# Reading a minibinder's interface with a YfiR family protein

The target is a YfiR family protein from Comamonadaceae: MRALAALCALWLAAGAARAQEIVTDEKSQAVAKTVLGILGYTRWPSAPQTVRLCVVGPTEYADELLKGGLLPGDRRVQVRRMRLDDSELLSQCDGVYAGMLDDAAWRQLRARLESQPLLSISERQELCLIGCMFCLDVREGGVAFETNLDSVARSGVRVNPRVLQLARRKGGA

The starting minibinder is: SMEELLIEFLEKHEDLFANDPNSFDEVVEQAKIFVPKHGEESLEKLKDLVIIMFQWAEDERNQ

The predicted pose of the binder on its target:
């Protein structure tokens, strides 16, 4: 009886770990789809064929996004991690995906980015109160986002207002 | 929400968005009809949304 209970506990623990990985993958896939959608609604003055998205700070849902993707108009997205203090952020990024940055770290990064036509997206909803353009709300039912319209208007990029139709959480699809 | 009201207004008045980027103030005045509750924050959000729409229309024309 103890040997069977121990084997059942091991299988239950392994099953729980696998189930959590599957749920995280689904959220990461939904985040990648949403972020590629936002990028697809955005145009930069330089009109790059390859949009460079830089992931900064710790993230929960960026694994699928880091694979990059395709955008409308034969464009593509390259996604890479960069350190928050990298001196080349301004020259190598068309957009920033901010992970779990504290407010002070975000304010310092934002101040550096304001000189460039950059798109900003965050995993923390609260960053839209302090100047991030799009802030994700990731849940079991899908991904929604809040938008800081003042930040979008001041960003130097052009955003199709139809992006607001993506902001709503989609039903269980 | 104010975003839903603004989206509904803009869907009804697409021509203002596409045909006359110099009528920004007129679009703002029209949009005020669709925002029945006015705080300073609501007016600023409306202004920002209209700016974004004119920026996009200008970008479309210059492609």
């Amino acid at each position: 009886m103890r040997a069977l209970a121990a084997l059942c506990a091991l299988w239950l623990a392994a099953g729980a770990a696998r189930a959590q990985e599957i749920v995280t993958d689904e959220k990461s896939q939904a985040v990648a789809k949403t972020v590629l959608g936002i990028l697809g609604y955005t145009r930069w003055p330089s009109a790059p064929q390859t949009v460079r998205l830089c992931v900064v700070g710790p993230t929960e849902y960026a694994d699928e996004l880091l694979k990059g993707g395709l955008l409308p108009g034969d464009r593509r997205v390259q996604v890479r991690r960069m350190r928050l203090d990298d001196s080349e952020l301004l020259s190598q990024c068309d957009g920033v995906y901010a992970g779990m940055l504290d407010d002070a770290a975000w304010r310092q990064l934002r101040a550096r980015l304001e000189s460039q036509p950059l798109l900003s997206i965050s995993e923390r909803q609260e960053l839209c109160l302090i100047g991030c353009m799009f802030c994700l709300d990731v849940r079991e039912g899908g991904v929604a986002f809040e938008t800081n319209l003042d930040s979008v208007a001041r960003s130097g990029v052009r955003v199709n207002p139809r992006v607001l139709q993506l902001a709503r959480r989609k039903g269980g699809a | 929400s104010m975003e839903e009201l603004l989206i509904e207004f803009l869907e009804k008045h697409e021509d203002l968005f596409a045909n006359d980027p110099n009528s920004f103030d007129e679009v703002v005045e029209q949009a005020k009809i669709f925002v029945p509750k006015h705080g300073e924050e609501s007016l600023e959000k409306l202004k920002d949304l209209v700016i974004i729409m004119f920026q996009w229309a200008e970008d479309e024309r210059n492609q």

All structures and changes in binding described here are computed predictions, and none has been checked by measurement.

## The binder's C-terminal end and the target's Arg43 and Arg158

D59P is predicted to impair binding severely compared with the starting design, which is our first template, the best design so far. In the binder's helix 3, Asp59 forms a salt bridge with the target's Arg43 and rests against its Arg158. With proline there, the binder cannot be placed reliably on the target. Proline removes both the negative charge and a backbone NH that helices use for hydrogen bonding, and either loss could be responsible.

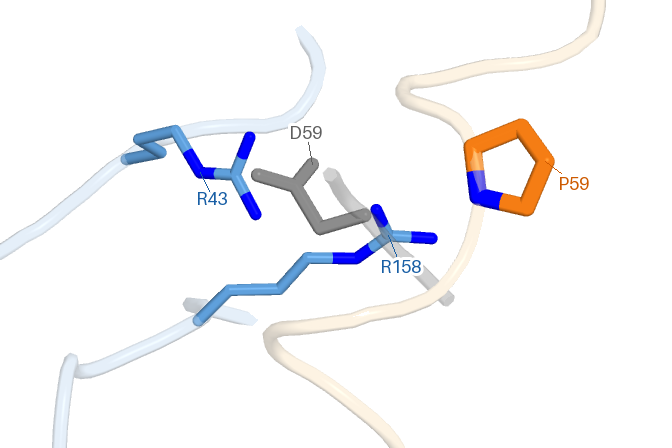
D59P beside the target's Arg43 and Arg158, with the old side chain in gray, the new one in orange and target residues in blue. Dashes in these pictures mark polar contacts in a single prediction; the text goes by what most predictions agree on, which may be fewer bonds.

With Q63E, predicted affinity falls. Gln63, in the binder's tail just past helix 3, lies against the target's Arg43. Glutamate looks like a natural partner for an arginine, yet this design has no dependable bound structure, so the contacts cannot explain the result.

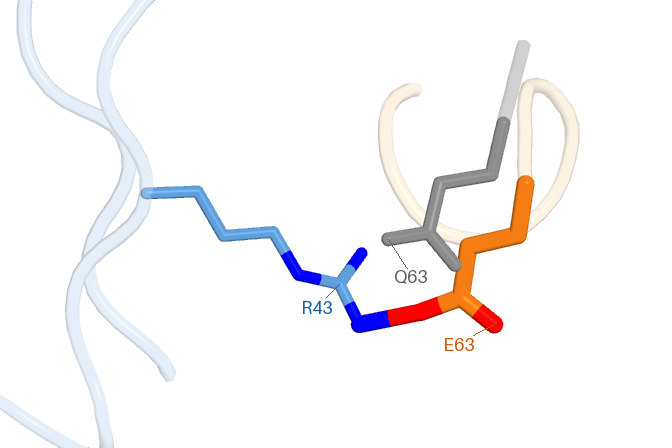
Q63E, shown with the target's Arg43.

Q55E comes out far behind in the prediction. From helix 3, the binder's Gln55 hydrogen bonds to the backbone of the target's Ala153 and leans on its Arg158, whereas the glutamate version leaves the binding mode uncertain. The two side chains have nearly the same shape, so charge is the likely culprit: a carboxylate may be costly to strip of water against this stretch of backbone, even with an arginine nearby. The starting design remains the template.

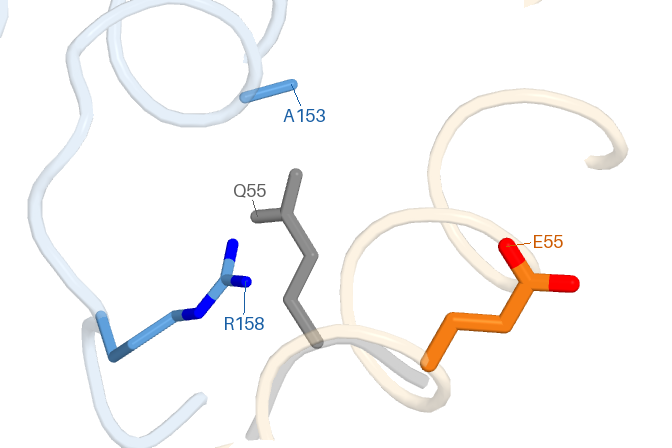
Q55E laid onto the earlier design's pose, with the target's Ala153 and Arg158.

## Helix 2, behind the binding face

P36A is predicted to improve binding greatly, and it becomes the new template. Position 36 lies in the binder's helix 2, where neither proline nor alanine keeps any lasting contact with the target. The new contacts appear on helix 1 instead: the binder's Ile7 meets the target's Leu164, its Leu10 meets the target's Pro161, and its Glu11 hydrogen bonds to the target's Gln165.

Alanine favors a helix and proline tends to bend or break one. A reasonable inference is that a more regular helix 2 lets the bundle settle with helix 1 against the target, alongside helix 3.

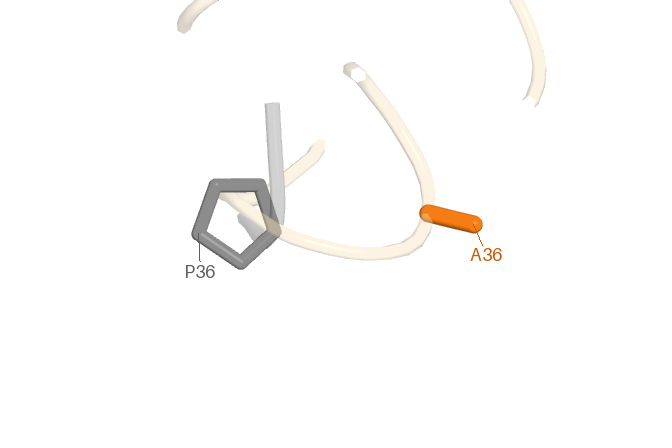
P36A, with the old binder laid onto the new pose and no target residue near enough to draw.

## Along the edges of helices 1 and 3

Q55R leaves predicted affinity about where the new template has it. The binder's Arg55 keeps glutamine's hydrogen bond to the backbone of the target's Ala153 and still lies along the target's Arg158. That brings two positive charges close together, apparently at little net cost, perhaps because long, flexible side chains can turn their tips toward water.

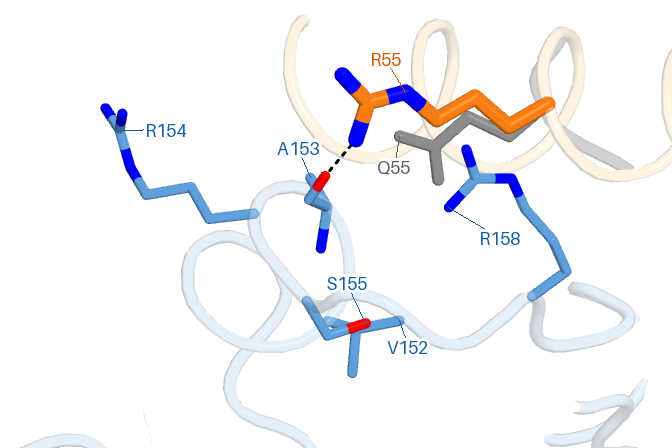
Q55R among the target's Val152, Ala153, Arg154, Ser155 and Arg158.

E3N comes out level with the template in the prediction. Near the start of the binder's helix 1, Glu3 only grazes the target's Glu146, while Asn3 grazes the target's Leu164 and Ala167. A salt bridge also appears between the binder's Glu4 and the target's Arg168, without a clear benefit. A short, polar side chain probably has little to offer these nonpolar neighbors.

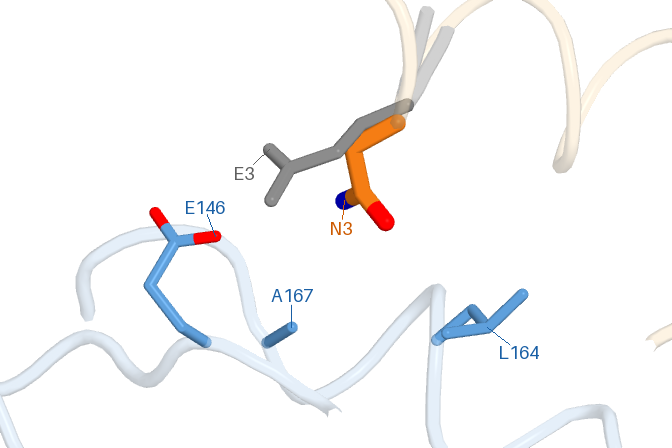
E3N with the target's Glu146, Leu164 and Ala167.

Q55W makes no real difference to predicted binding. The binder's Trp55 still rests on the target's Arg158 but gives up the hydrogen bond to its Ala153. That bond therefore seems dispensable here, and losing it is unlikely to be the whole story for Q55E. The comparison is imperfect, though, because glutamate was tried on the template that still had Pro36.

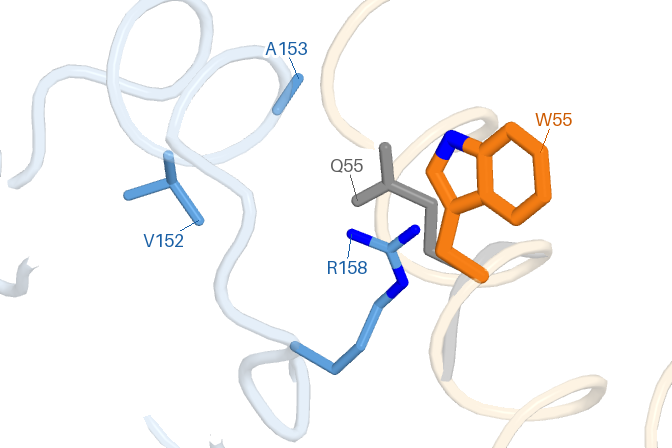
Q55W next to the target's Val152, Ala153 and Arg158.

By the score, I51T is neither superior nor inferior. In the template, Ile51 of the binder's helix 3 just brushes the target's Ala153, and threonine sits against it more fully. Any gain from that fit may be offset by threonine's more polar character.

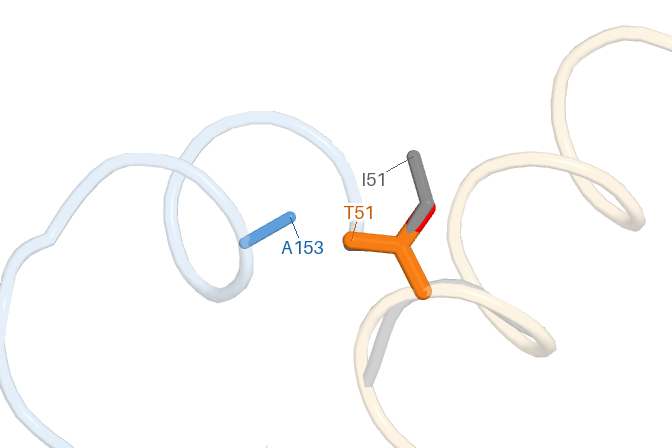
I51T facing the target's Ala153.

Predicted affinity also holds steady with I51M. Methionine is flexible and unbranched, but it skims the target's Ala153 as lightly as isoleucine does. With such different side chains faring alike, the binder's position 51 looks peripheral.

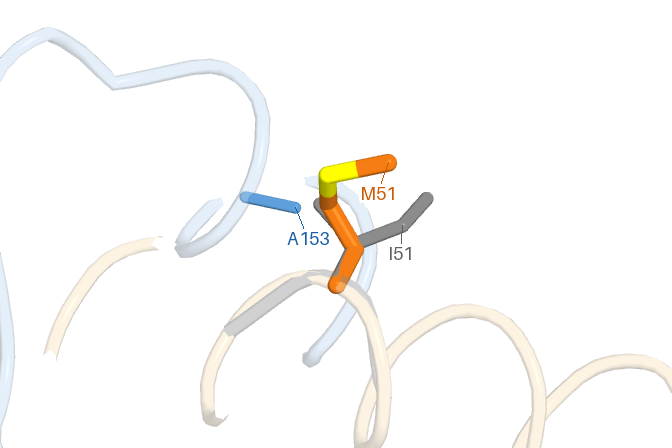
I51M and the target's Ala153.

E60D is predicted to leave binding essentially unchanged. Aspartate is a methylene group shorter than glutamate, yet from this spot late in the binder's helix 3 it still forms the salt bridge with the target's Arg43. The long arginine can presumably adjust to either reach.

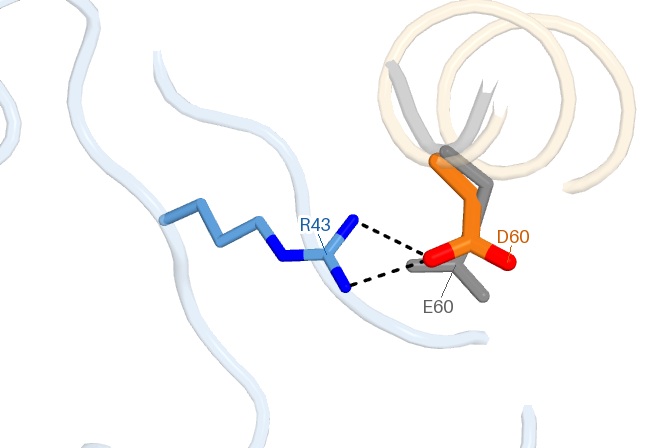
E60D alongside the target's Arg43.

E14D likewise ties with the template in the prediction. This is the same shortening on the binder's helix 1, where Glu14 pairs with the target's Arg162 and Asp14 preserves the pairing. At both sites, the exact length of the acid seems to matter little.

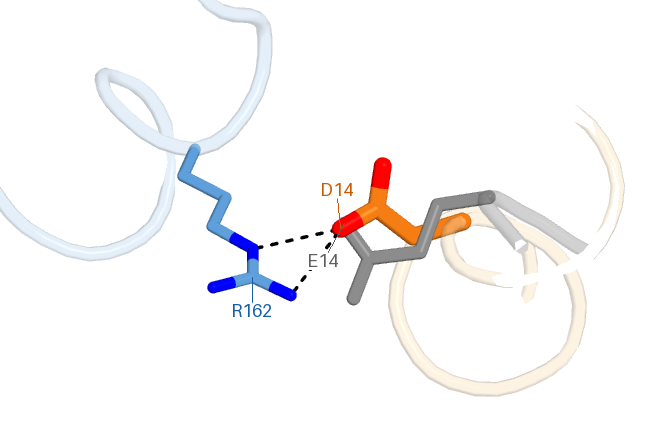
E14D alongside the target's Arg162.

With N19E, predicted affinity hardly moves. Position 19, at the far end of the binder's helix 1, has no persistent contact with the target as either asparagine or glutamate, so the added charge has no partner across the interface. None of these neutral mutations is carried forward, and the template still differs from the start only by P36A.

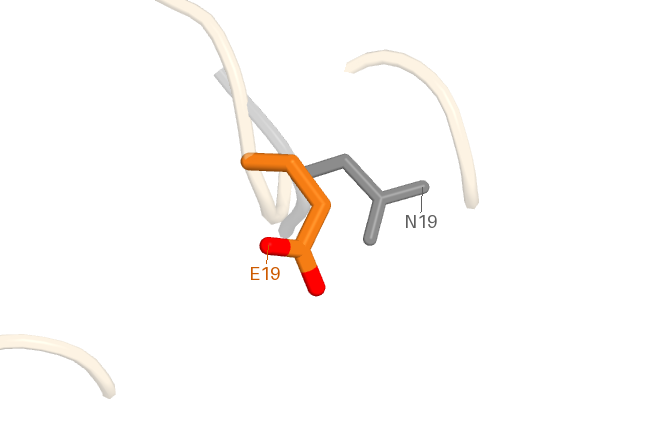
N19E, with no target residue close enough to be shown.

## The nonpolar surface from the target's Leu149 to Ala167

E3L is superior by the score and joins P36A in the template. Where the binder's Glu3 made only glancing contact with the target's Glu146, Leu3 nestles against the target's Leu164, Ala167 and Arg168. Elsewhere, the binder's Glu4 gains a salt bridge to that same arginine, and its Leu10 now reaches the target's Arg162.

E3N offers a useful comparison, since it also removes the negative charge and gains the Glu4 salt bridge, yet stays level in the prediction. What sets leucine apart is most likely hydrophobic packing: it can cover the target's Leu164 and Ala167, which asparagine only approaches.

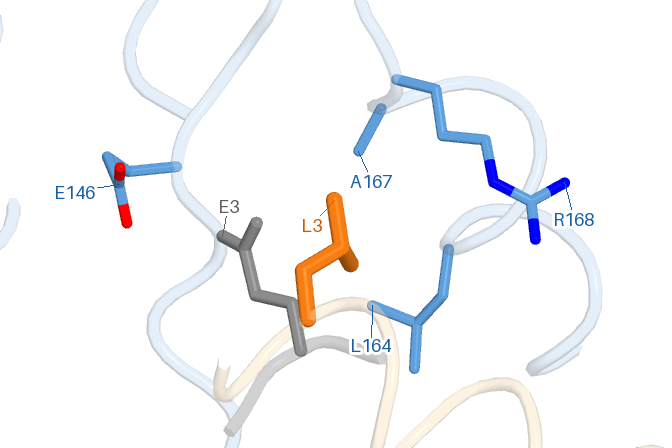
E3L with the target's Glu146, Leu164, Ala167 and Arg168.

Predicted affinity falls sharply with W56Q. From helix 3, the binder's Trp56 spreads across the target's Arg43, the loop of Arg158, Val159 and Asn160, and the adjoining Pro161. With glutamine, no trustworthy arrangement of the complex emerges. A broad, flat indole ring suits proline, valine and the faces of arginines, and a smaller polar amide probably cannot stand in for it as an anchor.

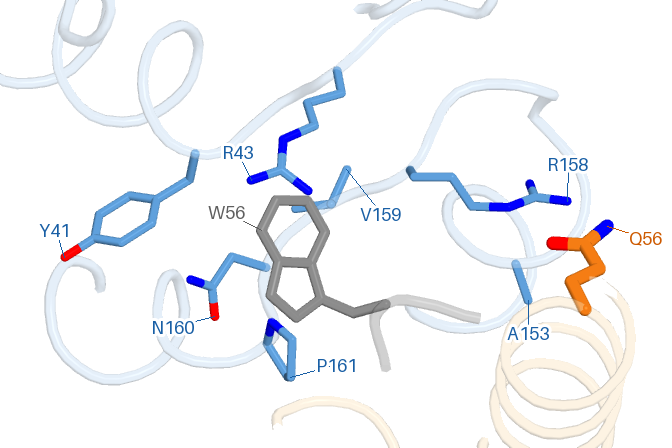
W56Q laid onto the earlier design's pose, with target residues including Arg43, Arg158, Val159, Asn160 and Pro161.

I7W is far inferior to the template by the score. On helix 1, the binder's Ile7 fits against the target's Leu164, Gln165 and Arg168. Tryptophan keeps the first two but loses the arginine. The binder's Glu4 also loses its salt bridge to the target's Arg168, and its Glu11 loses the hydrogen bond to the target's Gln165. The ring appears too bulky for this site, and may nudge helix 1 enough to separate the polar pairs on either side.

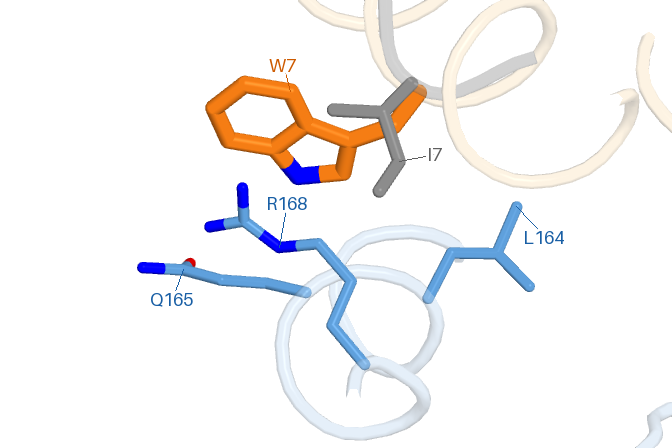
I7W against the target's Leu164, Gln165 and Arg168.

K45G has no appreciable effect on predicted binding. Lys45, early in the binder's helix 3, makes only faint contact with the target's Leu149, and the same is true of glycine. The binder's Leu3 slips off the target's Arg168 at no evident cost. The lysine side chain seems to contribute little, but the mutation brings no gain and is not kept.

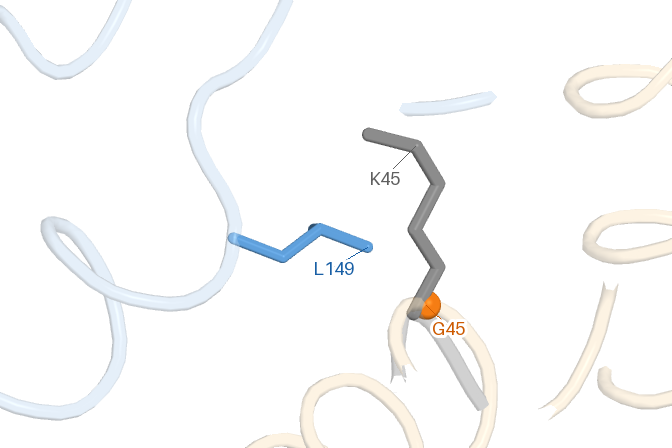
K45G near the target's Leu149.

I52G is predicted to impair binding badly. Two turns further along helix 3, the binder's Ile52 sits among the target's Leu149, Val152, Ala153 and Pro161, all of them nonpolar. With glycine, the prediction no longer settles on a credible complex. Glycine can loosen a helix, but it is tolerated at position 45, so the larger problem is probably the empty space left over this hydrophobic patch. The template keeps Ile52.

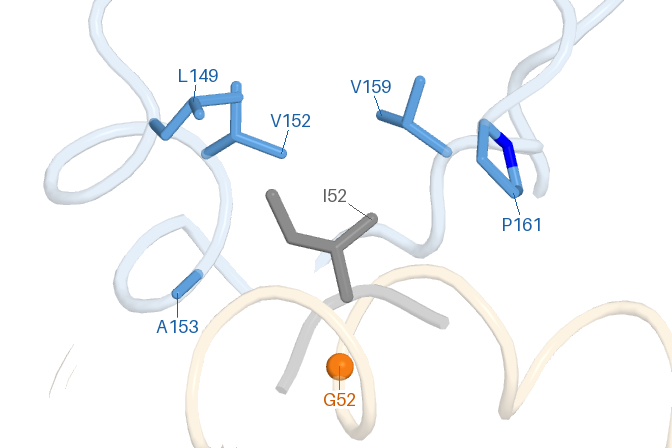
I52G amid the target's Leu149, Val152, Ala153, Val159 and Pro161.

## Helix 1, away from the contact surface

F17V comes out ahead in the prediction and is carried forward. Neither phenylalanine nor valine at this position, late in the binder's helix 1, is in regular contact with the target. Even so, the binder's Leu6 now meets the target's Leu149 and its Leu49 meets the target's Leu164, while its Ile7 parts from the target's Arg168. The smaller side chain may let the helices repack and present more leucine surface, although the contacts do not show how the effect travels.

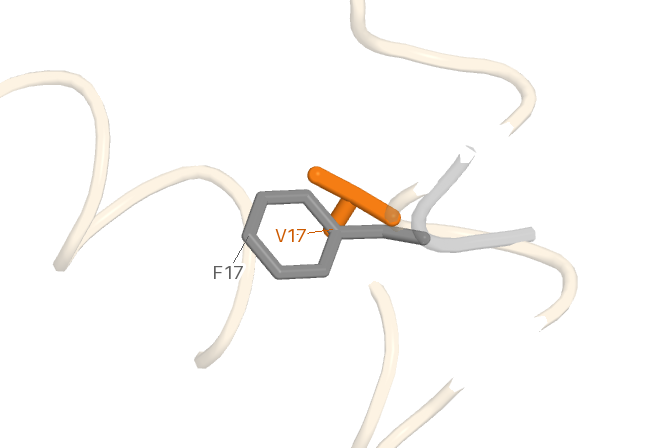
F17V, with no target residue within drawing range.

## The whole interface

The best design overall combines E3L, F17V and P36A, and is far superior to the start by the score. Its interface is predicted with confidence, with helices 1 and 3 both lying on the target.

Its sequence is: SMLELLIEFLEKHEDLVANDPNSFDEVVEQAKIFVAKHGEESLEKLKDLVIIMFQWAEDERNQ

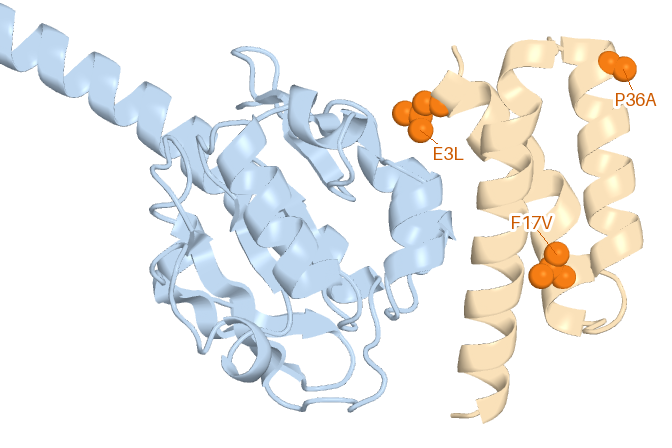
The final complex, with the target in pale blue, the binder in pale orange and the side chains that differ from the start as orange spheres.

## What this target wants from a binder

The predictions favor a hydrophobic center built on two residues of the binder's helix 3. Position 52 calls for an aliphatic side chain such as isoleucine to cover the target's Leu149, Val152, Ala153 and Pro161. Position 56 calls for a large aromatic such as tryptophan against the target's Arg43 and its stretch from Arg158 to Pro161. On helix 1, the predictions prefer leucine to a polar residue at position 3, and isoleucine to tryptophan at position 7, both beside the target's Leu164. The binder's Leu6, Leu10, Leu49 and Met53 complete the modelled nonpolar face, though none was mutated.

Around that center, the favored design meets the target's arginines with acids: the binder's Glu4 with Arg168, its Glu14 with Arg162, and its Asp59 and Glu60 with Arg43. Its Glu11 adds a hydrogen bond to the target's Gln165. Either acid serves at binder positions 14 and 60, and there is room for variation at 19, 45 and 51, as well as for arginine or tryptophan at 55. Behind the interface, the predictions favor alanine at 36 and valine at 17, probably for the way they position the helices.

What the predictions disfavor in the binder is proline at helical positions 36 and 59, cutting back the anchors at 52 and 56, and crowding position 7. They also disfavor glutamate at 55 and 63, at least in the starting design, so a nearby target arginine is not reason enough to add an acid.